# Fitting a nanobody to ribosomal silencing factor RsfS

The target is ribosomal silencing factor RsfS from Planctomycetaceae, possibly a single domain of it.

Target sequence: MQTTNGDTEISQPEMDHSREEQLRESRKNAIRCARVADEYKCKDVVVLDMSTVTPIVDFFVLGTGITPRQMRAAADESDRVLEQTGNGRIGMEGRDSNVWVLNDYGDIVLHLFSSEAREMYNLEGLWADAKLVDWKTEEAE

Starting nanobody: QVQLVESGGGLVQVGGSLRLSCVVSGSILDLGIVGWYRQAPGKRREMVADITPNGETNYAGSVKGRFTISRDNAKKTSYLQMNNVKPEDTGVYYCRLLQFRFYWGQGTQVTVSS

Structure prediction before any mutation:
Amino acid sequence: MQTTNGDTEISQPEMDHSREEQLRESRKNAIRCARVADEYKCKDVVVLDMSTVTPIVDFFVLGTGITPRQMRAAADESDRVLEQTGNGRIGMEGRDSNVWVLNDYGDIVLHLFSSEAREMYNLEGLWADAKLVDWKTEEAE
Amino acid sequence: QVQLVESGGGLVQVGGSLRLSCVVSGSILDLGIVGWYRQAPGKRREMVADITPNGETNYAGSVKGRFTISRDNAKKTSYLQMNNVKPEDTGVYYCRLLQFRFYWGQGTQVTVSS
Repeated sequence: MQTTNGDTEISQPEMDHSREEQLRESRKNAIRCARVADEYKCKDVVVLDMSTVTPIVDFFVLGTGITPRQMRAAADESDRVLEQTGNGRIGMEGRDSNVWVLNDYGDIVLHLFSSEAREMYNLEGLWADAKLVDWKTEEAE
Repeated sequence: QVQLVESGGGLVQVGGSLRLSCVVSGSILDLGIVGWYRQAPGKRREMVADITPNGETNYAGSVKGRFTISRDNAKKTSYLQMNNVKPEDTGVYYCRLLQFRFYWGQGTQVTVSS
């Protein structure tokens, strides 16, 4: 182990120790949602890091589905996966929609769109300042 | 804090017209995606129309051609013009805003009388 004299890196637990931990967990869960969408054959799966854009939500997970059944299945599996981590859904819209399915987990919002809706609503353009998370290669536990 | 206040509901005769408004207040820079939803007693809340920041619109099949959604970004307000109303249009109409996550208004009652 290296010795780093003058390592005065002080975590800021009094400012937001639980915030840092929450962000790490939220990121892992966002990656899990993205992988579920990918496993269910959604296209153009993207994770946006919203935590530097707003204090209201930490991550968006976006995907493009081909059928309502596929999008519903992906959203239902995301619910199951996140419930196991204690991050249950607090809101849901369009569960049977052929256009836009939205699951709100508080810190993470999952958006599944038809191809036409993905382009029309253009959340990536609306939030172009958000950083992309490399969900394909980043480890999620 | 973000607040949505709907207004303009009330009693309207079959075939008549009514305009609903949704005023968004609070700490937002630009008005996001606004939607109108409705719920009849004992039924699920359903989408009626929505409109994007650049003016793209989407309508439920049951209201297409009769209802028009619009927005005034300077006033942070959305309007739902309801024309040629039918009894099945009766319900509580809710405004929904997607601004990072979604927010709901309290709703305004629309009652279509025969």

The site spans target strands (Glu93, Trp100, Leu102, Asp104, His111), helical residues (Met120, Tyr121) and loops (Met50, Val53, Thr54, Ile56, Trp127). Numbering is sequential along each chain and follows no antibody scheme.

All structures and binding effects here are computed, not measured. Each trial modifies the best design so far, called the parent, and is compared with it.

## 1. I33Y+F102Y

Does I33Y+F102Y improve complementarity at the interface?

Prediction: No, modelled binding worsens greatly. In the parent, binder Ile33 rests against target Tyr121, and binder Phe102 against target Glu93 and Leu102. The variant cannot be placed reliably, so its contacts offer no explanation, and neither replacement can be singled out.

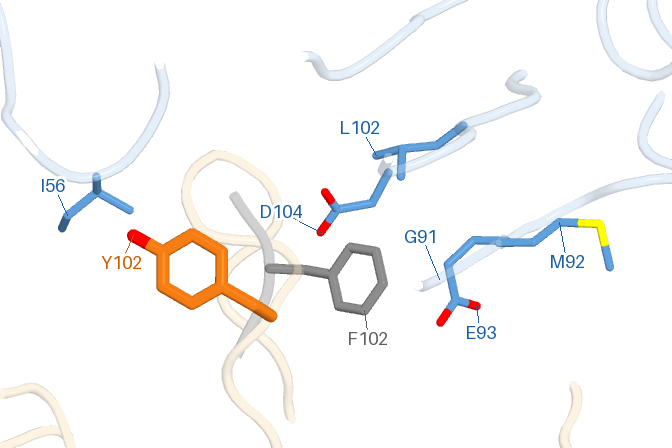
F102Y overlaid on the parent's pose, old side chain gray and new orange, with target residues including Glu93 and Leu102 in blue. Here and below, any dashes link polar atoms that lie close in one sampled model; some don't hold up in repeat predictions, and the text doesn't count them.

## 2. P53F+N58D

Does P53F+N58D weaken binding?

Prediction: No, computed binding looks unaffected. In CDR2, Pro53 only grazes target Leu126, whereas phenylalanine reaches target Asn122, Gly125 and Leu126. Binder position 58 touches target Met120 either way, while binder Phe100 loses target Val53. The added surface brings no net benefit, and the parent stays.

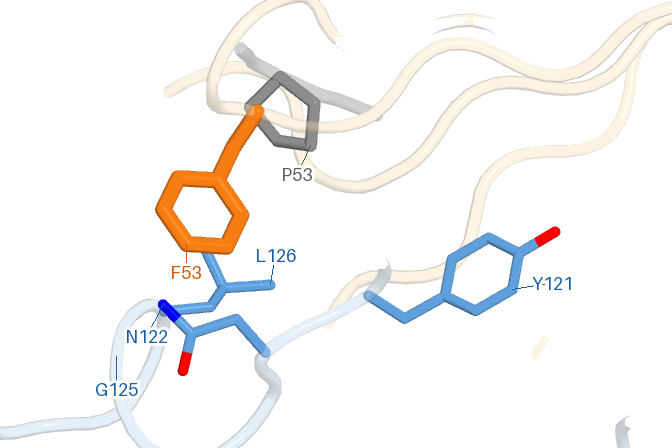
P53F beside target Asn122, Gly125 and Leu126.

## 3. T52Y

Say whether T52Y raises binding.

Prediction: It doesn't; it lowers predicted binding. Threonine and tyrosine at this CDR2 position both meet target Met120 and Tyr121. However, binder Asp50 stops packing against target Tyr121, and binder Phe100 loses target Val53. The bulky ring may disturb its neighbours without finding new partners.

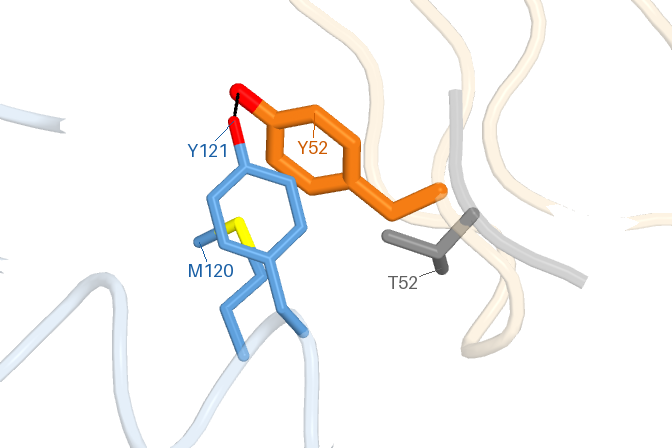
T52Y with target Met120 and Tyr121.

## 4. F100T

Does F100T improve binding to the target?

Prediction: No, it makes modelled binding much worse. Phe100 in CDR3 lies among target Met50, Val53, Thr54, Ile56 and Trp127. With threonine, no dependable binding arrangement emerges. A small, polar side chain probably cannot fill this largely hydrophobic patch.

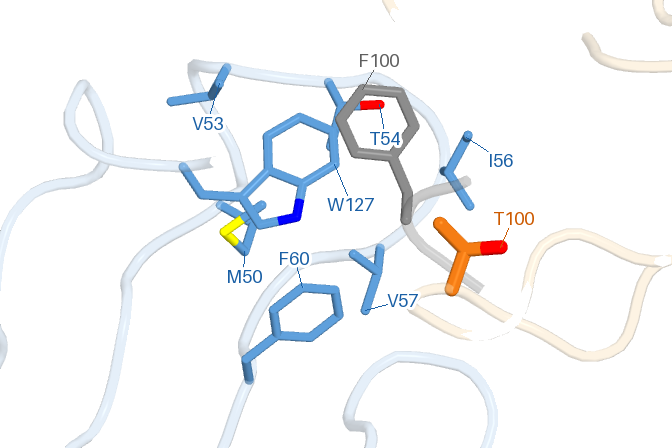
F100T among target Met50, Ile56 and Trp127.

## 5. L98F

Does L98F improve the fit with the target?

Prediction: Yes, computed binding improves greatly. Leu98 in CDR3 touches target Trp100 and His111. Phenylalanine keeps these and adds target Phe60, Leu102 and Leu123, although binder Phe100 loses target Val53. The broad ring appears to fill an aromatic, hydrophobic hollow that leucine leaves partly empty. This variant becomes the parent.

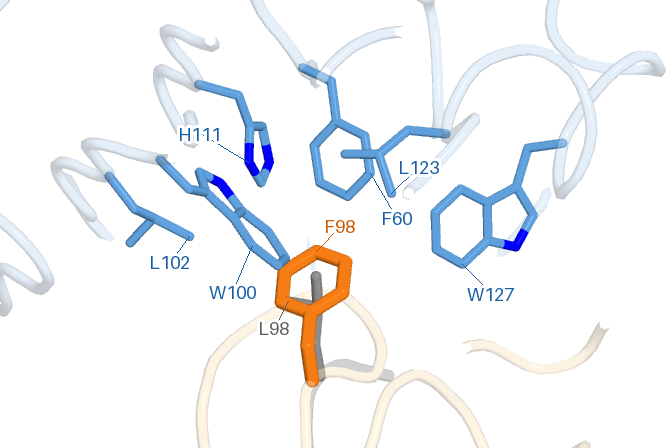
L98F with target Phe60, Trp100, Leu102, His111 and Leu123.

## 6. N58P+F102P

Does N58P+F102P weaken binding?

Prediction: No, it strengthens predicted binding. Binder Pro58 retains asparagine's contact with target Met120 and adds target Tyr121. In CDR3, Pro102 keeps target Glu93 and Leu102 but gives up target Trp100.

Elsewhere, binder Arg101 gains packing against target Ile56 and Gly106, binder Thr52 loses target Met120, and binder Arg44 approaches the like-charged target Arg95. Proline restricts the backbone and may steady a suitable shape, though the individual effects are unresolved. Both replacements carry forward.

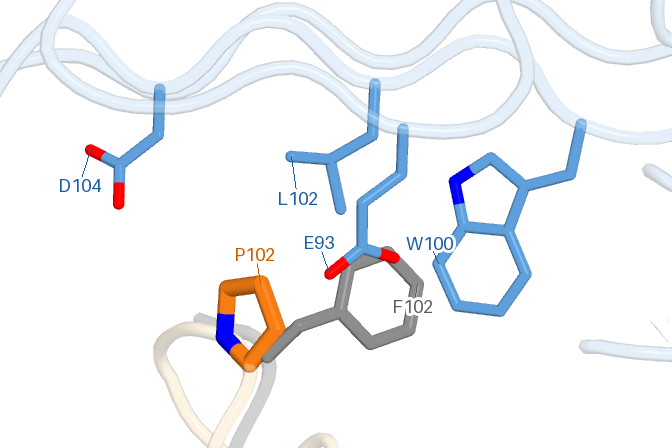
F102P near target Glu93, Trp100 and Leu102.

## 7. L29Q+E56N

Say whether L29Q+E56N raises binding.

Prediction: It does; modelled binding rises. Position 29 in CDR1 makes no lasting target contact before or after. In CDR2, Asn56 touches target Met120 as glutamate does, and adds a hydrogen bond to its backbone. Binder Phe100 also regains target Val53. An amide can donate a hydrogen bond where a carboxylate cannot, which may help, but neither replacement is tested alone. Both join the parent.

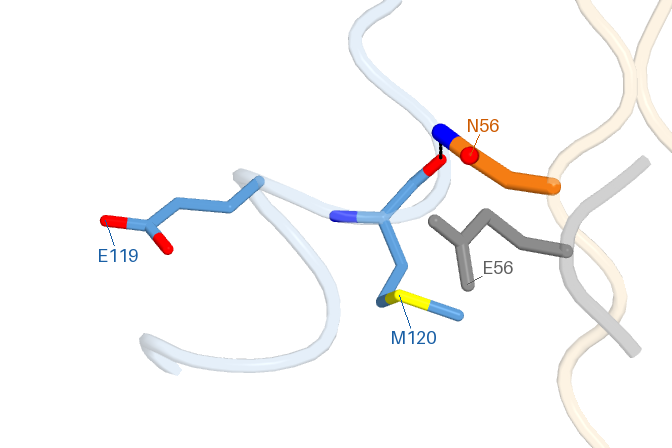
E56N beside target Glu119 and Met120.

## 8. F98S+R101D

Does F98S+R101D improve binding to the target?

Prediction: No, computed binding is far worse. Binder Ser98 retains only target Trp100 from phenylalanine's hollow. The parent's Arg101 forms a salt bridge with target Asp104 and hydrogen bonds to the target backbone at Ile56 and Gly106. Aspartate loses these and puts negative charge near target Glu93 and Asp104, and the nanobody shifts. Lost packing and repulsion plausibly both contribute.

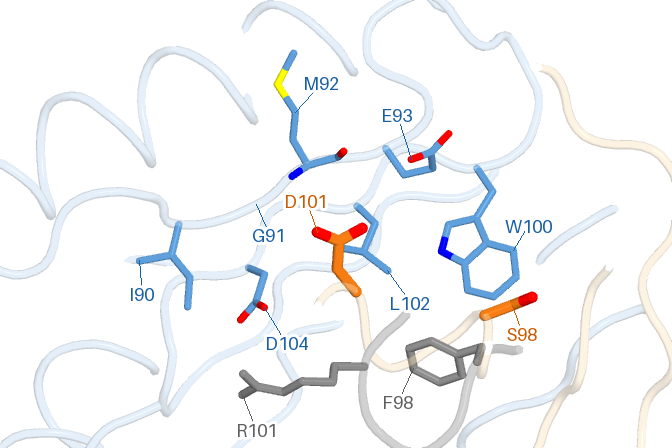
F98S+R101D with target Glu93, Trp100 and Asp104.

## 9. F100L+P102F

Does F100L+P102F improve complementarity at the interface?

Prediction: No, predicted binding worsens sharply. Leucine at binder position 100 loses target Met50 and Val53, suggesting insufficient reach. Binder Phe102 adds target Trp100 to proline's contacts, but binder Arg96 loses that same tryptophan and its salt bridge with target Glu93. The ring may compete with the arginine for space.

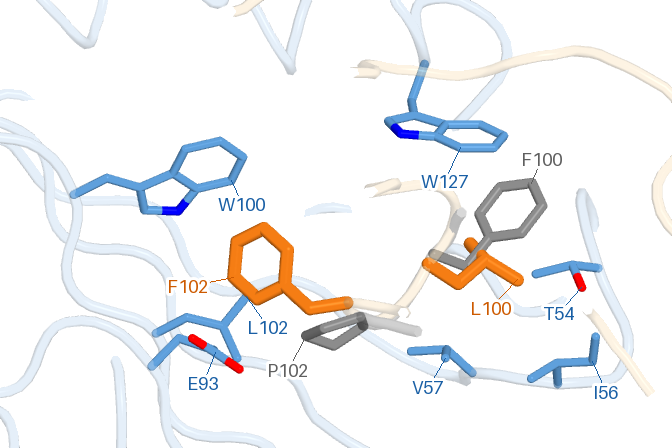
F100L+P102F with target Ile56, Glu93, Trp100 and Trp127.

## 10. D50Q+P58I

Does D50Q+P58I weaken binding?

Prediction: Yes, modelled binding falls steeply. In CDR2, Gln50 preserves aspartate's hydrogen bond to target Tyr121, and Ile58 preserves proline's packing against target Met120 and Tyr121. These contacts do not explain the drop. A subtle change in seating is possible, since binder Ile33, Arg96 and Phe98 lose target Leu126, Trp100 and Trp127, respectively.

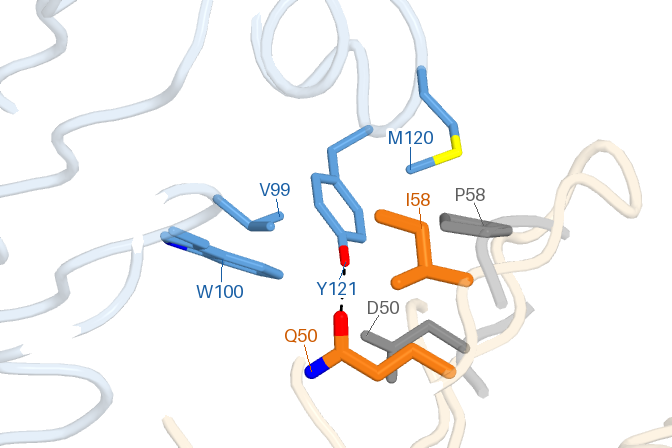
D50Q+P58I near target Met120 and Tyr121.

## 11. D50I+F100T

Say whether D50I+F100T raises binding.

Prediction: It doesn't; expected binding drops severely, and the variant has no trustworthy placement. Isoleucine's side chain cannot reproduce the hydrogen bond between binder Asp50 and target Tyr121, and threonine lacks the ring that binder Phe100 sets against the target loops. F100T alone is very damaging in trial 4, so this says little about D50I.

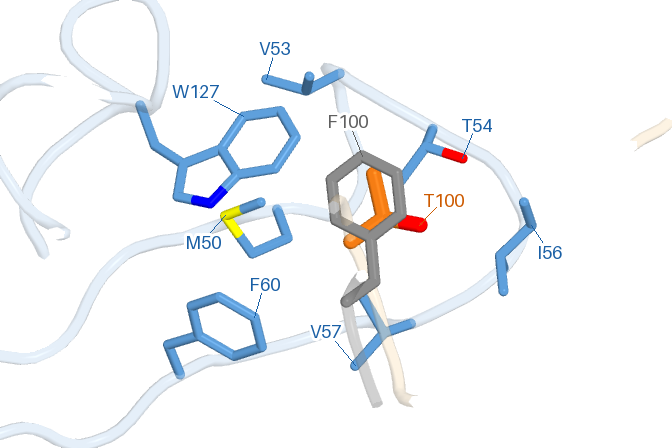
F100T with target Met50, Val53, Ile56 and Trp127.

## 12. F100Y+P102Y

Does F100Y+P102Y improve binding to the target?

Prediction: No, it makes computed binding worse. Binder Tyr100 keeps all of phenylalanine's partners, and binder Tyr102 adds target Gly91 and a hydrogen bond to the backbone of target Met92. Yet binder Arg96 again loses target Glu93 and Trp100. That loss, or the cost of placing a hydroxyl in the hydrophobic patch, may outweigh the gains.

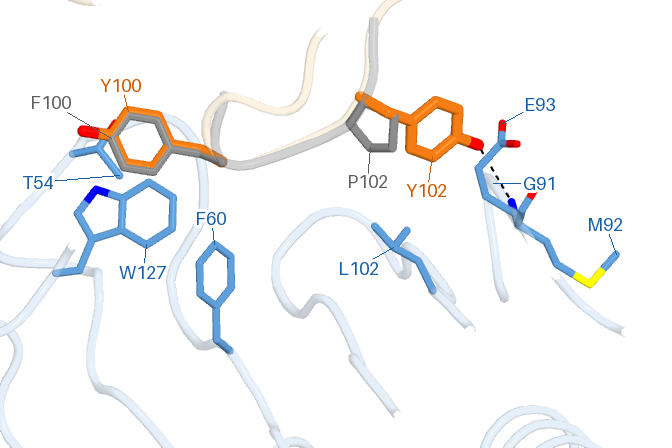
F100Y+P102Y with target Met92, Glu93, Leu102 and Trp127.

## 13. T52V+F100L

Does T52V+F100L improve the fit with the target?

Prediction: No, modelled binding worsens. Binder Val52 touches target Tyr121 just as the similarly shaped threonine does. Binder Leu100 keeps target Thr54, Ile56 and Trp127 but loses Met50, Val53 and Val57. Poorer coverage of these loops is the likelier cause, although it is not isolated.

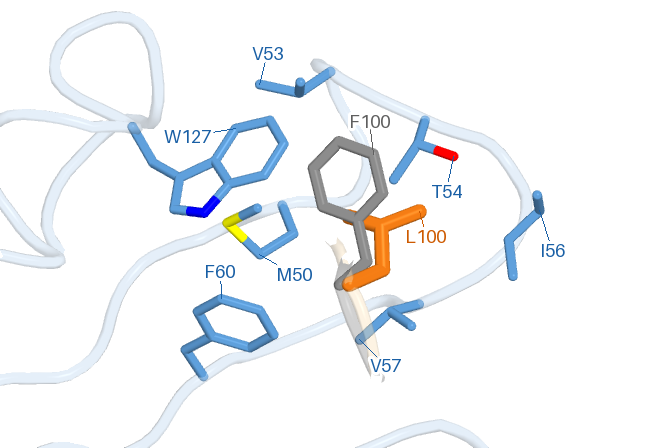
F100L among target Met50, Val53, Val57 and Trp127.

## 14. P58K+P102F

Does P58K+P102F weaken binding?

Prediction: Yes, it is expected to. Binder Lys58 trades proline's partners, target Met120 and Tyr121, for target Val99. Binder Phe102 reaches target Trp100, while binder Arg96 once more loses that contact and its salt bridge. Either disturbance could account for the decline.

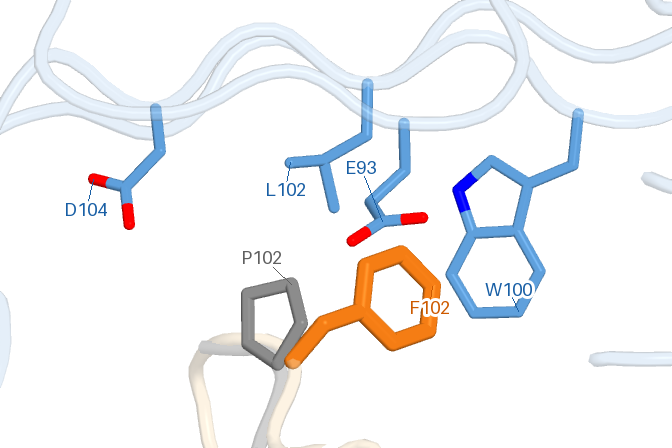
P102F beside target Glu93, Trp100 and Leu102.

## 15. D50I+F98I

Say whether D50I+F98I raises binding.

Prediction: It doesn't; it greatly lowers predicted binding. Binder Ile50 touches target Tyr121 without aspartate's hydrogen bond, and binder Asn56 loses its bond to target Met120. Of phenylalanine's partners, binder Ile98 keeps only target Trp100. As with leucine at that position, hydrophobicity without the ring's reach seems insufficient, though the lost hydrogen bonds may matter too.

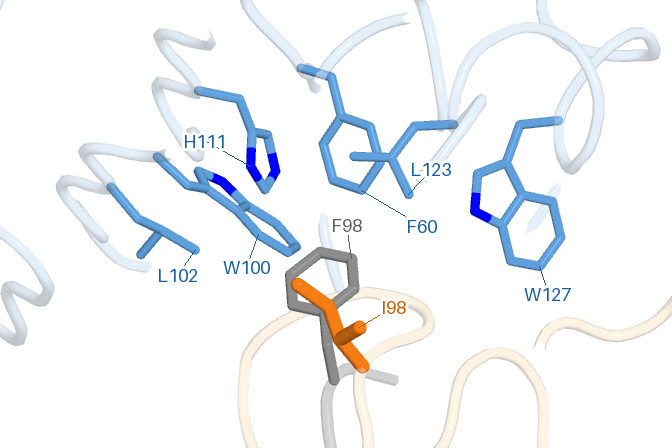
F98I with target Phe60, Trp100, His111 and Leu123.

## 16. F100K

Does F100K improve binding to the target?

Prediction: No, it makes computed binding far worse. The nanobody sits differently, with its Lys100 forming a salt bridge to target Asp104 and a hydrogen bond to the backbone of target Gly106. Phenylalanine's contacts with target Met50, Val53, Thr54 and Trp127 disappear. The new polar interactions apparently cannot make up for that packing.

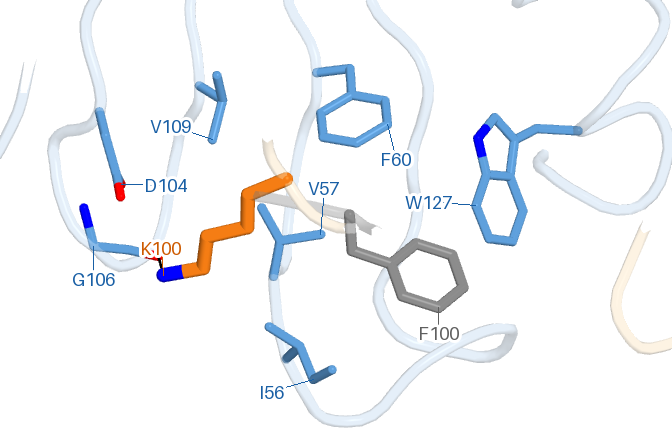
F100K near target Ile56, Asp104, Gly106 and Trp127.

## What RsfS wants from a binder

The best design comes from trial 7. It carries L29Q+E56N+N58P+L98F+F102P and is predicted to bind far better than the start.

Final nanobody: QVQLVESGGGLVQVGGSLRLSCVVSGSIQDLGIVGWYRQAPGKRREMVADITPNGNTPYAGSVKGRFTISRDNAKKTSYLQMNNVKPEDTGVYYCRLFQFRPYWGQGTQVTVSS

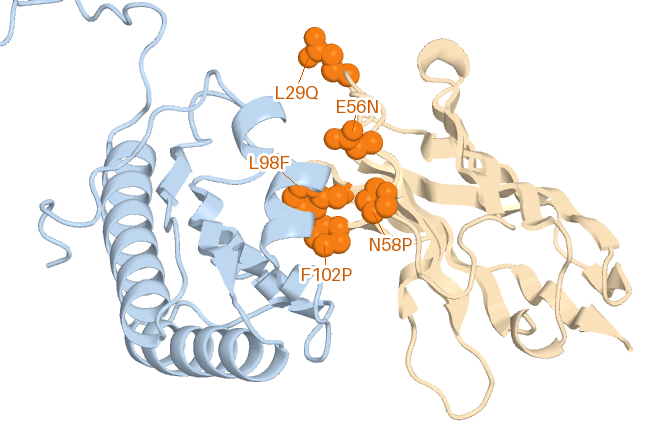
The final complex, with the target pale blue, the binder pale orange and side chains differing from the start as orange spheres.

The predictions favor a CDR3 built around phenylalanines: binder Phe98 in the hollow lined by target Phe60, Trp100 and Leu123, and binder Phe100 against target Met50, Ile56 and Trp127. Single replacements support both choices. Nearby, positive binder Arg96 and Arg101 complement target Glu93 and Asp104.

With less certainty, since the evidence is mostly paired, they favor compact Pro102 in CDR3, and Asp50, Thr52, Asn56 and Pro58 in CDR2 for close packing and hydrogen bonds around target Met120 and Tyr121.

On the binder, they argue against smaller side chains at 98, small or charged ones at 100, and tyrosine at 52. More tentatively, they disfavor negative charge at 101 and aromatic rings at 102. A new contact seems worthwhile mainly when the central aromatic packing and the salt bridges beside it survive.